The target is a DUF2325 domain-containing protein from Flexistipes, possibly just one domain of it. The binder is an antibody Fv, a heavy-chain variable domain (HC) paired with a light-chain one (LC). Every structure and every change in binding described here is a model's prediction; none was measured.

Target sequence: MNVYILGGLKRLEKEYKKVGRKHGCKTRVLNTHCTNCNKCLKDSDAVIFMVDNASHKMVQSAKQTCKKNNIPMIFTDKASVNSLDSLISCMASRKNNPAACSI

Starting design, both chains: VH: EVKLEESGGGLVQPGRSMKLSCVASGFDFSDVTMNWVRQSPEKGLEWIAQIDNPFDDHETYYSDSVKGRFTISRDDSKSSVYLQMKNLRSEDMGIYYCTWKESHVLNWGQGTSVTVSS VL: DVVMTQTPLSLPVSLGDQASISCRSSQSLLVFGRHNDLHWYLQKPGQSPKLLIHRASNRASGVPDRFSGSGSGTDFTLKISRVEAEDLGVYFCSQSYFFSHTFGGGTKLELK

The predicted pose of the binder on its target:
């Protein structure tokens, strides 16, 4: 299961990966490792948008790709490791509607 | 045509070390996650280790049964994945498969046999 | 760890019989309401496992339509409408929901 993060804090990427591993998920910060972001988004099972840490153009482009490919989108104004842990826990309990975990 | 060819198995004494190799062809090796899965009569199929592609910094994952004793690695320039096995035990005996993940499913090699015997 | 439980462990059949194999997971395998990360493999004697069904119900390339998969969440079934000699072997279910893949104990489909 691949949960991708758009706009997260680069300095926290290692901690984000640890939280994902705790939940049995792979997490990746899209703006640092994807040579083709649309291709990476299409491979994801869900995308978390950390909106305060991403450019408006990047968010709008990724939203379009996710909408076109029916990829669940979760929005948050938080970028902390604890907030990510809470989001993934919520998404695991709401498997039919992970977008309801947006904050 | 996709091919996975394992090698390096054989007879080994308990407490000794062994290194398995797998050479892949017919797909873009640098884009995929690689695994080792073993099969024994007692435990059936058991996932052992996983290594991610370079975009995920070759992150490694291990089952609890081998953590601290086994090391997975890869060389993308040679389309190869390795399993270094240290301090082998009788419960490590079995057929070891190299696998790669495609669209949520595993593609399996032919396997290499590991026999741990006094 | 996700525990995968297969029943039966052995399934003796005559050629032409229907066969039904059950797989249960200790946790839901439904990915965000979209699909189930549950797969079926067949291992014939002396061979490696080969993909039969992916995502609960999708036949892999070259798999005959006498094979069908169903189920969602935690309960899954593989059916063979008319068993042929080439279908004999060990069937495994597997989950790919988590990166630590786990497997059912196997079901041996064998002649009576």
């Amino acid at each position: 299961m691949n949960v991708y993060i758009l706009g997260g804090l680069k300095r926290l990427e290692k901690e984000y990966k640890k939280v994902g591993r705790k939940h049995g998920c792979k997490t990746r910060v899209l703006n640092t490792h994807c040579t083709n972001c649309n291709k990476c988004l299409k491979d994801s099972d869900a995308v978390i948008f950390m909106v305060d840490n991403a450019s408006h153009k990047m968010v709008q482009s990724a939203k379009q790709t996710c909408k076109k490919n029916n990829i669940p989108m979760i929005f948050t104004d938080k970028a902390s490791v604890n907030s990510l842990d809470s989001l993934i826990s919520c998404m695991a309990s709401r498997k039919n509607n992970p977008a309801a975990c947006s904050i | 045509e996709v091919k996975l060819e394992e090698s390096g198995g054989g007879l080994v004494q308990p407490g000794r070390s062994m290194k398995l190799s797998c050479v892949a062809s017919g797909f873009d090796f640098s884009d995929v996650t690689m695994n080792w899965v073993r099969q024994s009569p007692e435990k059936g199929l058991e996932w052992i280790a996983q290594i991610d592609n370079p975009f995920d910094d070759h992150e490694t994952y291990y089952s609890d049964s081998v953590k601290g004793r086994f090391t997975i690695s890869r060389d993308d320039s040679k389309s190869s994945v390795y399993l270094q096995m240290k301090n082998l035990r009788s419960e490590d005996m079995g057929i070891y498969y190299c696998t790669w993940k495609e669209s949520h499913v595993l593609n399996w090699g032919q396997g290499t046999s590991v026999t741990v015997s006094s | 760890d996700v525990v995968m439980t297969q029943t039966p462990l052995s399934l003796p059949v005559s050629l032409g019989d229907q066969a039904s194999i059950s797989c249960r997971s200790s946790q839901s395998l439904l990915v965000f309401g979209r699909h189930n990360d549950l797969h079926w493999y067949l291992q014939k004697p002396g061979q490696s496992p080969k993909l039969l069904i992916h995502r609960a119900s999708n036949r892999a390339s070259g798999v005959p339509d006498r094979f069908s998969g169903s189920g969602s969440g935690t309960d899954f079934t593989l059916k063979i409408s008319r068993v042929e000699a080439e279908d004999l072997g060990v069937y495994f279910c597997s989950q790919s929901y988590f990166f630590s893949h786990t497997f059912g104990g196997g079901t041996k489909l064998e002649l009576k």

Residues are numbered sequentially along each chain, not by an antibody scheme. In the starting pose, HC lay over a strongly basic patch of the target. HC D52 formed a salt bridge with target K26, D56 with R28, D57 with K17 and E59 with R21, while HC T33 and Q50 hydrogen-bonded to K26. LC covered a more mixed surface. Its F32 packed against target M1, D45, A46, M91 and P98, R34 reached the backbone of N70, and F98 and F99 lay along the stretch from R21 to K26. Each mutant below was compared with the incumbent, the best design up to that point.

## Trial 1: LC F98G

The first substitution was LC F98G. In the starting design, F98 packed against target H23 and G24 from the third LC loop.

By the model, the mutant was less likely to bind, and the starting design remained the incumbent. No reliable pose came back, so glycine's contacts are unknown. A plausible reason is the loss of the aromatic ring, since glycine has no side chain to cover H23.

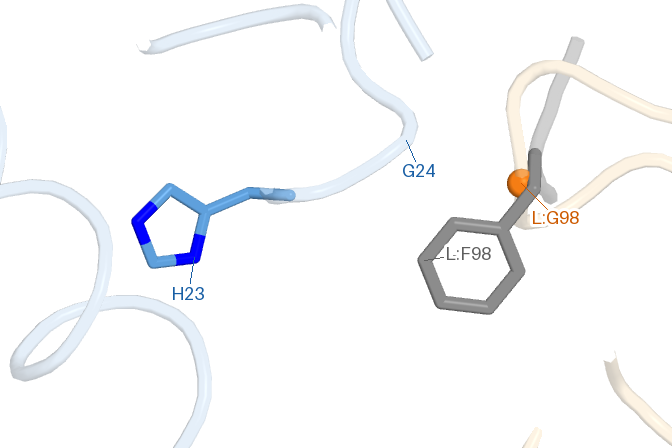
Close-up of LC F98G laid onto the earlier design's pose, with the old side chain in gray, the new residue in orange and target H23 and G24 in blue. In every panel, a dashed line is a polar contact in that particular model; a bond that most other predictions lack is treated as absent in the text.

## Trial 2: HC D31V + LC R34K + LC S96A

This mutant carried three substitutions. HC D31 sat at the edge of target K39, and LC S96 only grazed M1. LC R34 did more, hydrogen-bonding to the backbone of N70 and packing on N70 and P72.

Predicted binding was far weaker, and the incumbent stayed. The model gave no dependable pose, so the three effects can't be separated. One possible contributor is the loss of negative charge near K39, as valine is neutral.

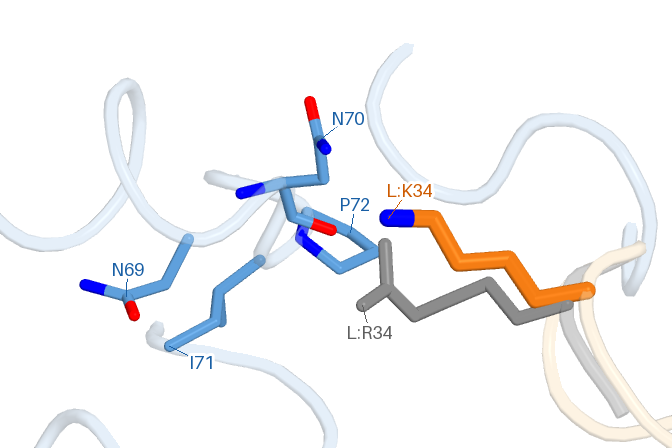
Close-up of LC R34K laid onto the earlier design's pose, with target N69, N70, I71 and P72.

## Trial 3: HC N53R + HC D57S + LC N36Y

Here HC N53 had made only slight contact with target R28, HC D57 held a salt bridge with K17, and LC N36 touched nothing steadily.

Predicted affinity increased, and the triple mutant became the incumbent. HC R53 hydrogen-bonded to target Y4 and to the backbone of K39 and C40, and packed on C40. S57 lost the K17 salt bridge, and LC Y36 still had no steady contact. Elsewhere, HC D28 gained a salt bridge with K39, D31 packed on K39 and F55 on L30, while LC G33 lost a backbone hydrogen bond with K95. Arginine's long, polar side chain may have helped by reaching groups asparagine did not, but the three substitutions were never tested apart.

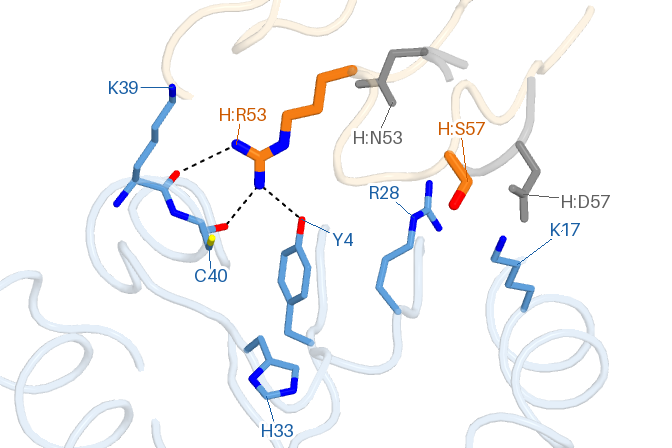
Close-up of HC N53R + D57S, with target Y4, K17, R28, H33, K39 and C40.

## Trial 4: HC R53S + HC D56E + LC G33P

This mutant replaced the newly arrived HC R53 and its contacts with Y4, K39 and C40. It also changed HC D56, which hydrogen-bonded to target Y4 and formed a salt bridge with R28, and LC G33, which lay lightly against R94, K95 and N96.

The combination was computed to be strongly unfavorable, so it was not carried forward. Its pose was too uncertain to read. Serine is probably too short to replace arginine's contacts, though the other two substitutions may share the blame.

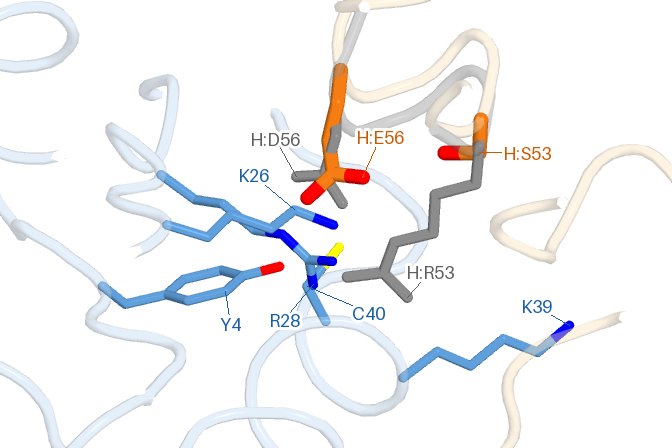
Close-up of HC D56E + R53S, with target Y4, K26, R28, K39 and C40.

## Trial 5: HC D56R + LC S96G + LC F99Y

HC D56 was changed again, this time to arginine, giving up the same contacts with Y4 and R28. LC S96 had only brushed M1, whereas LC F99 packed on target R21, G24 and K26.

The model predicted a large loss, and the incumbent held. Again there was no trustworthy pose. An arginine at HC 56 would put positive charge beside target R28, a likely source of repulsion, but the trial doesn't isolate it.

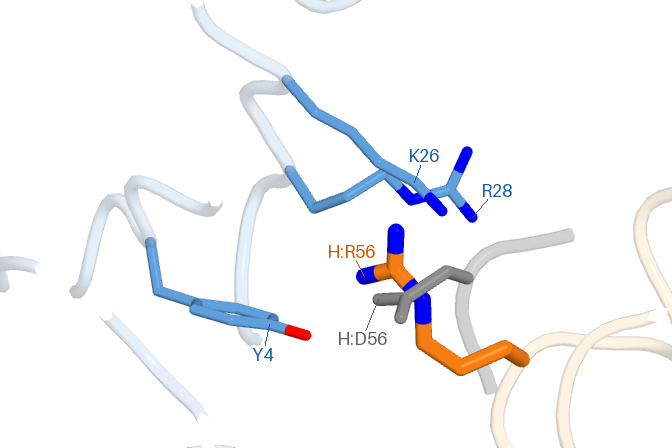
Close-up of HC D56R, with target Y4, K26 and R28.

## Trial 6: HC D52H

This single substitution fell on HC D52, in the second HC loop. The aspartate packed on target K26 and formed salt bridges with both K26 and R28.

Predicted affinity decreased sharply, and the incumbent was kept. The mutant's pose was not reliable enough to show what histidine touched. The likeliest explanation is charge: histidine lacks the negative charge that paired with two basic residues.

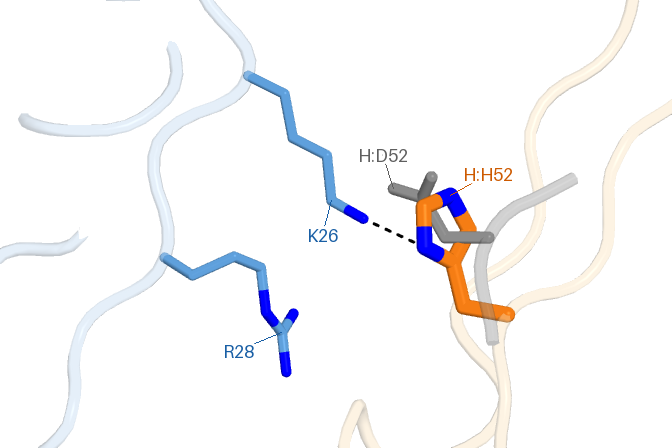
Close-up of HC D52H, with target K26 and R28.

## Trial 7: HC D52P

The same aspartate, with the same two salt bridges, was next replaced by proline.

This mutant, too, was much less likely to bind, by the model, and the incumbent did not change. No pose could be trusted here either. Proline is uncharged, so the loss of both salt bridges would again account for the result.

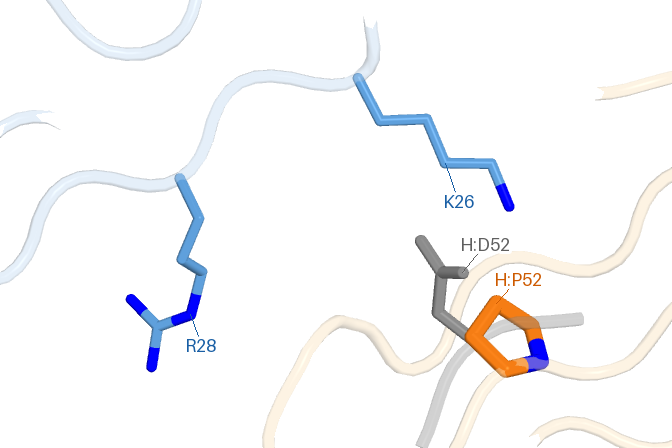
Close-up of HC D52P, with target K26 and R28.

## Trial 8: LC Y97K

LC Y97 sits in the third LC loop, where it shared a backbone-to-backbone hydrogen bond with target M1 and packed on that residue.

The substitution was computed to be favorable, and the mutant became the new incumbent. K97 kept both contacts with M1. The visible gains were next door: LC F98 now packed on M1 as well, while F99 packed on C25 and formed a backbone-to-backbone hydrogen bond with G24. These may explain the improvement, but the contacts don't show why lysine would bring them about.

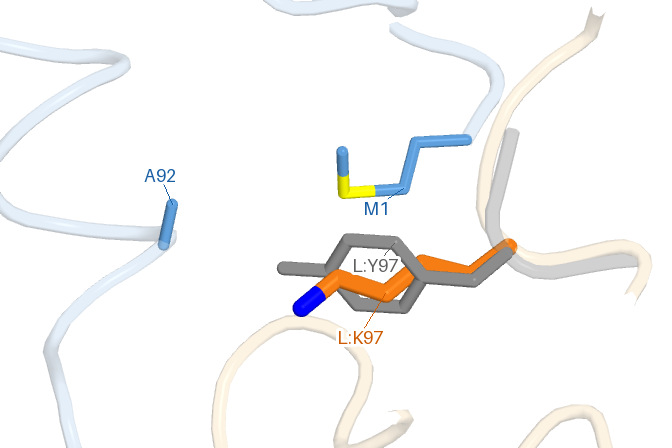
Close-up of LC Y97K, with target M1 and A92.

## Trial 9: LC R34Y

LC R34 hydrogen-bonded to the backbone of target N70 and packed on P72. Here it alone was changed, to tyrosine.

Predicted binding was weaker, leaving the incumbent in place. Y34 still packed on P72, but the hydrogen bond to N70 was gone. That missing polar contact is the simplest explanation.

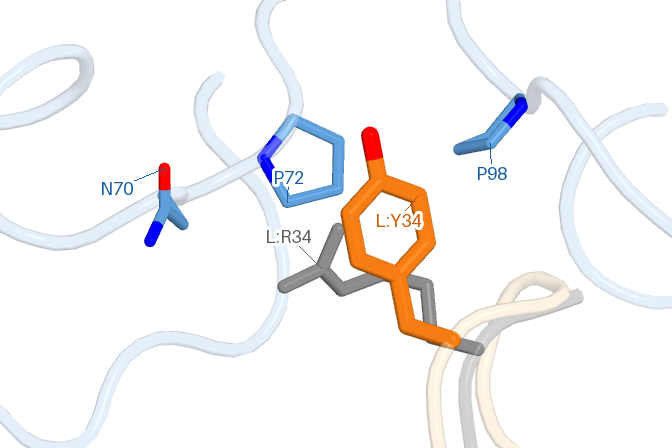
Close-up of LC R34Y, with target N70, P72 and P98.

## Trial 10: HC T33W + LC Y36N + LC F98G

HC T33 made slight contact with target K26, LC Y36 had no steady contact, and LC F98 packed on M1, H23 and G24.

The model gave a predicted loss, and the incumbent stood. HC W33 packed on target D43, and H104 hydrogen-bonded to that residue's backbone. LC G98 merely grazed M1 and G24. HC D56 gained packing on Y4, but Q50 and D52 lost their polar contacts with K26, E59 lost its salt bridge with R21, and HC K67 came close to R21 with like charge. Tryptophan's bulk may have disturbed the HC contacts, though LC F98G could also have contributed.

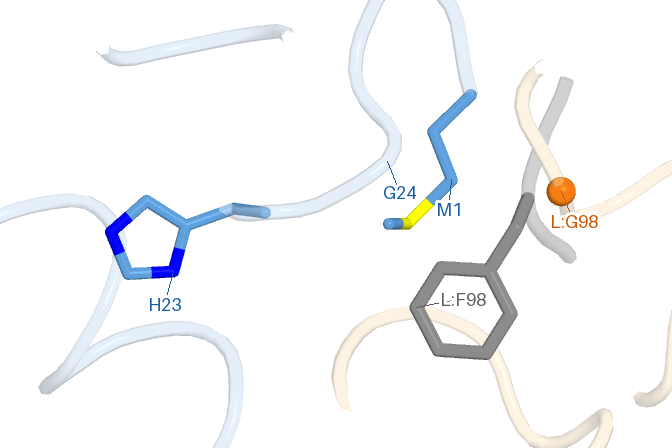
Close-up of LC F98G, with target M1, H23 and G24.

## Trial 11: HC E59K + LC V31Y + LC F32M

HC E59 formed salt bridges with target K17 and R21. LC V31 packed on M1 and D45, and LC F32 filled a broad area formed by M1, V3, D45, A46, M91, A92 and P98.

Predicted affinity fell heavily, so the incumbent was retained. With no dependable pose, the new contacts remain unknown. Lysine at HC 59 would face two basic residues with like charge, a probable but unisolated cause.

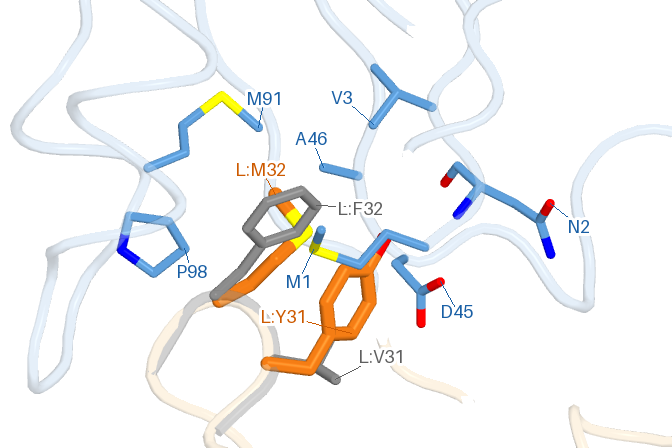
Close-up of LC F32M + V31Y laid onto the earlier design's pose, with target M1, N2, V3, D45, A46, M91 and P98.

## Trial 12: HC F55L + LC G33A + LC K97R

HC F55 packed on target L30 and C40, LC G33 lightly met R94, K95 and N96, and LC K97 held M1 through packing and a backbone hydrogen bond.

The mutant was less likely to bind, by the model, and the incumbent remained. HC L55 kept C40 but lost L30. LC A33 packed on K95 and N96. LC R97 still packed on M1 and its side chain reached the backbone of H23, while neighboring S96 took over the backbone bond with M1. HC Y61 gained a hydrogen bond to R28, but E59, T60 and Y61 all lost contacts with R21. That loss may have outweighed the gains, whichever substitution caused it.

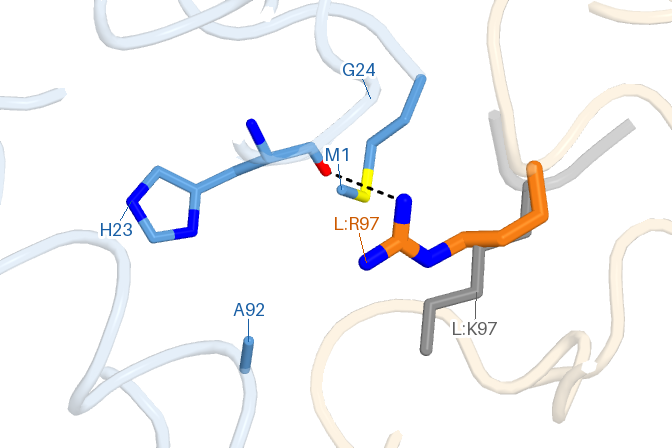
Close-up of LC K97R, with target M1, H23, G24 and A92.

## Trial 13: HC T33D

HC T33, which only skimmed target K26, was replaced by an acid.

Predicted binding was much weaker, and the incumbent was unchanged. D33 did form a salt bridge with K26. In exchange, Q50 lost its hydrogen bond to K26, D52 its salt bridge with R28, and E59 its salt bridge with R21. Perhaps another negative charge among existing acids upset an arrangement that already worked.

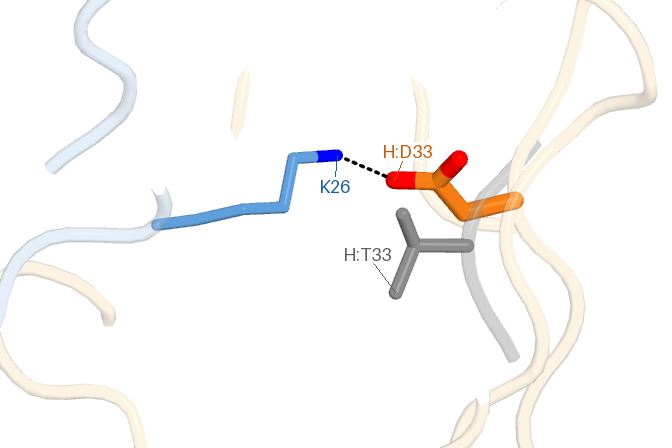
Close-up of HC T33D, with target K26.

## Trial 14: LC F99A

LC F99 packed on target R21, G24, C25 and K26, and shared a backbone-to-backbone hydrogen bond with G24.

Trimming it to alanine was computed to be unfavorable, and the incumbent survived. A99 just touched K26. HC T60 and Y61 also lost contacts with R21, and LC L30 no longer packed on K95. Alanine is probably too small to cover the surface that phenylalanine did.

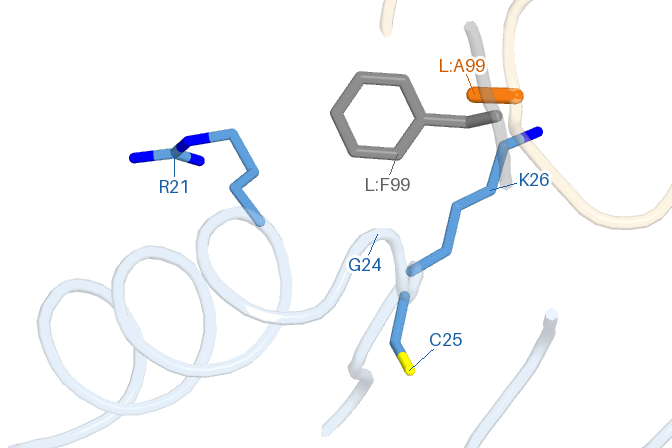
Close-up of LC F99A, with target R21, G24, C25 and K26.

## Trial 15: HC D56Q

HC D56 hydrogen-bonded to target Y4, packed on R28 and formed a salt bridge with it. This time glutamine replaced it, with no other change.

The result was a predicted loss, and the incumbent stayed put. Q56 kept the bond to Y4 and the packing on R28, but being neutral, it could not keep the salt bridge, the likely reason for the decline. Nearby, HC R53 gained a salt bridge with D43 but lost its hydrogen bonds to Y4 and the backbone of C40, and D28 lost its salt bridge with K39.

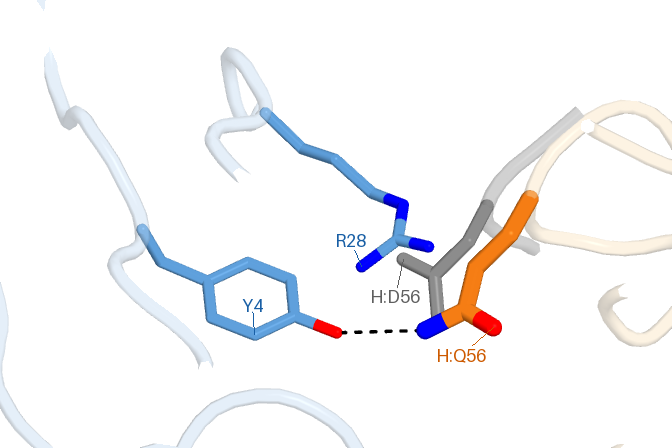
Close-up of HC D56Q, with target Y4 and R28.

## Trial 16: HC D31E + LC R34L + LC F98T

HC D31 packed on target K39 and formed a salt bridge with it. LC R34 held the N70 backbone and P72, and LC F98 packed on M1, H23 and G24.

Predicted affinity decreased, and the incumbent was not replaced. HC E31 preserved both K39 contacts. LC L34 kept P72 but lost the bond to N70, T98 barely reached G24, and F99 no longer packed on C25. Leucine's inability to hydrogen-bond is one likely factor, alongside the smaller residue at LC 98.

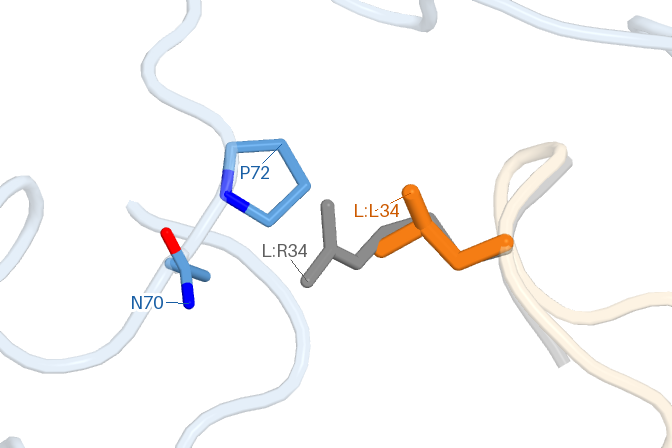
Close-up of LC R34L, with target N70 and P72.

## The final design

The best design was therefore the incumbent from trial 8, which differs from the start by HC N53R + HC D57S + LC N36Y + LC Y97K. Its predicted binding was far stronger than the starting design's, with moderate confidence in the modelled interface.

Final design, both chains: VH: EVKLEESGGGLVQPGRSMKLSCVASGFDFSDVTMNWVRQSPEKGLEWIAQIDRPFDSHETYYSDSVKGRFTISRDDSKSSVYLQMKNLRSEDMGIYYCTWKESHVLNWGQGTSVTVSS VL: DVVMTQTPLSLPVSLGDQASISCRSSQSLLVFGRHYDLHWYLQKPGQSPKLLIHRASNRASGVPDRFSGSGSGTDFTLKISRVEAEDLGVYFCSQSKFFSHTFGGGTKLELK

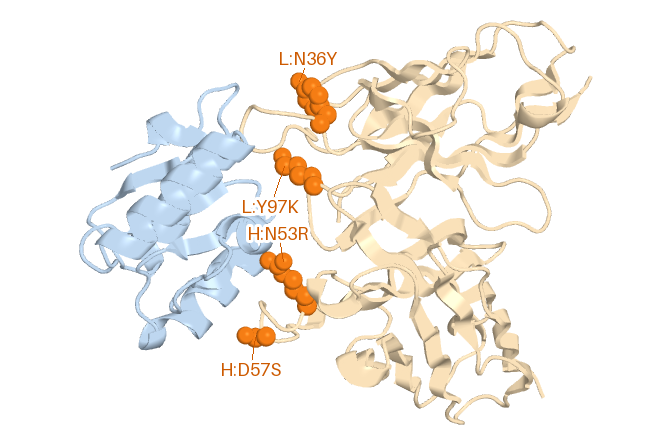
The whole final complex, with the target in pale blue, the binder in pale orange and the side chains that differ from the start as orange spheres.

## What this target wants from a binder

The predictions favor acids on HC facing the target's basic patch. The clearest case is HC 52, where aspartate meets K26 and R28 and both single replacements brought large predicted losses. Aspartate is also favored at HC 56, where neutral glutamine alone was worse. Glutamate at HC 59 suits K17 and R21, though its replacement was tested only in company. More acid is not automatically better: adding one at HC 33 was strongly unfavorable, and the design improved in a trial that removed the one at HC 57.

At HC 53, a long, polar arginine is the modelled choice for reaching Y4 and the backbone of C40, although its effect was never isolated.

On LC, the predictions favor keeping phenylalanine at 98 and 99, since cutting either down on its own weakened predicted binding. Arginine at LC 34 should stay for its bond to the N70 backbone, which tyrosine failed to make. Lysine at LC 97 was favorable by itself, for reasons the contacts leave open. Phenylalanine at LC 32 has the broadest greasy contact and seems worth keeping, but the only evidence is a combined trial.

What to avoid, by these predictions, is positive charge facing K17, R21 or R28, loss of the acid at HC 52, and small residues where the LC aromatics cover the target.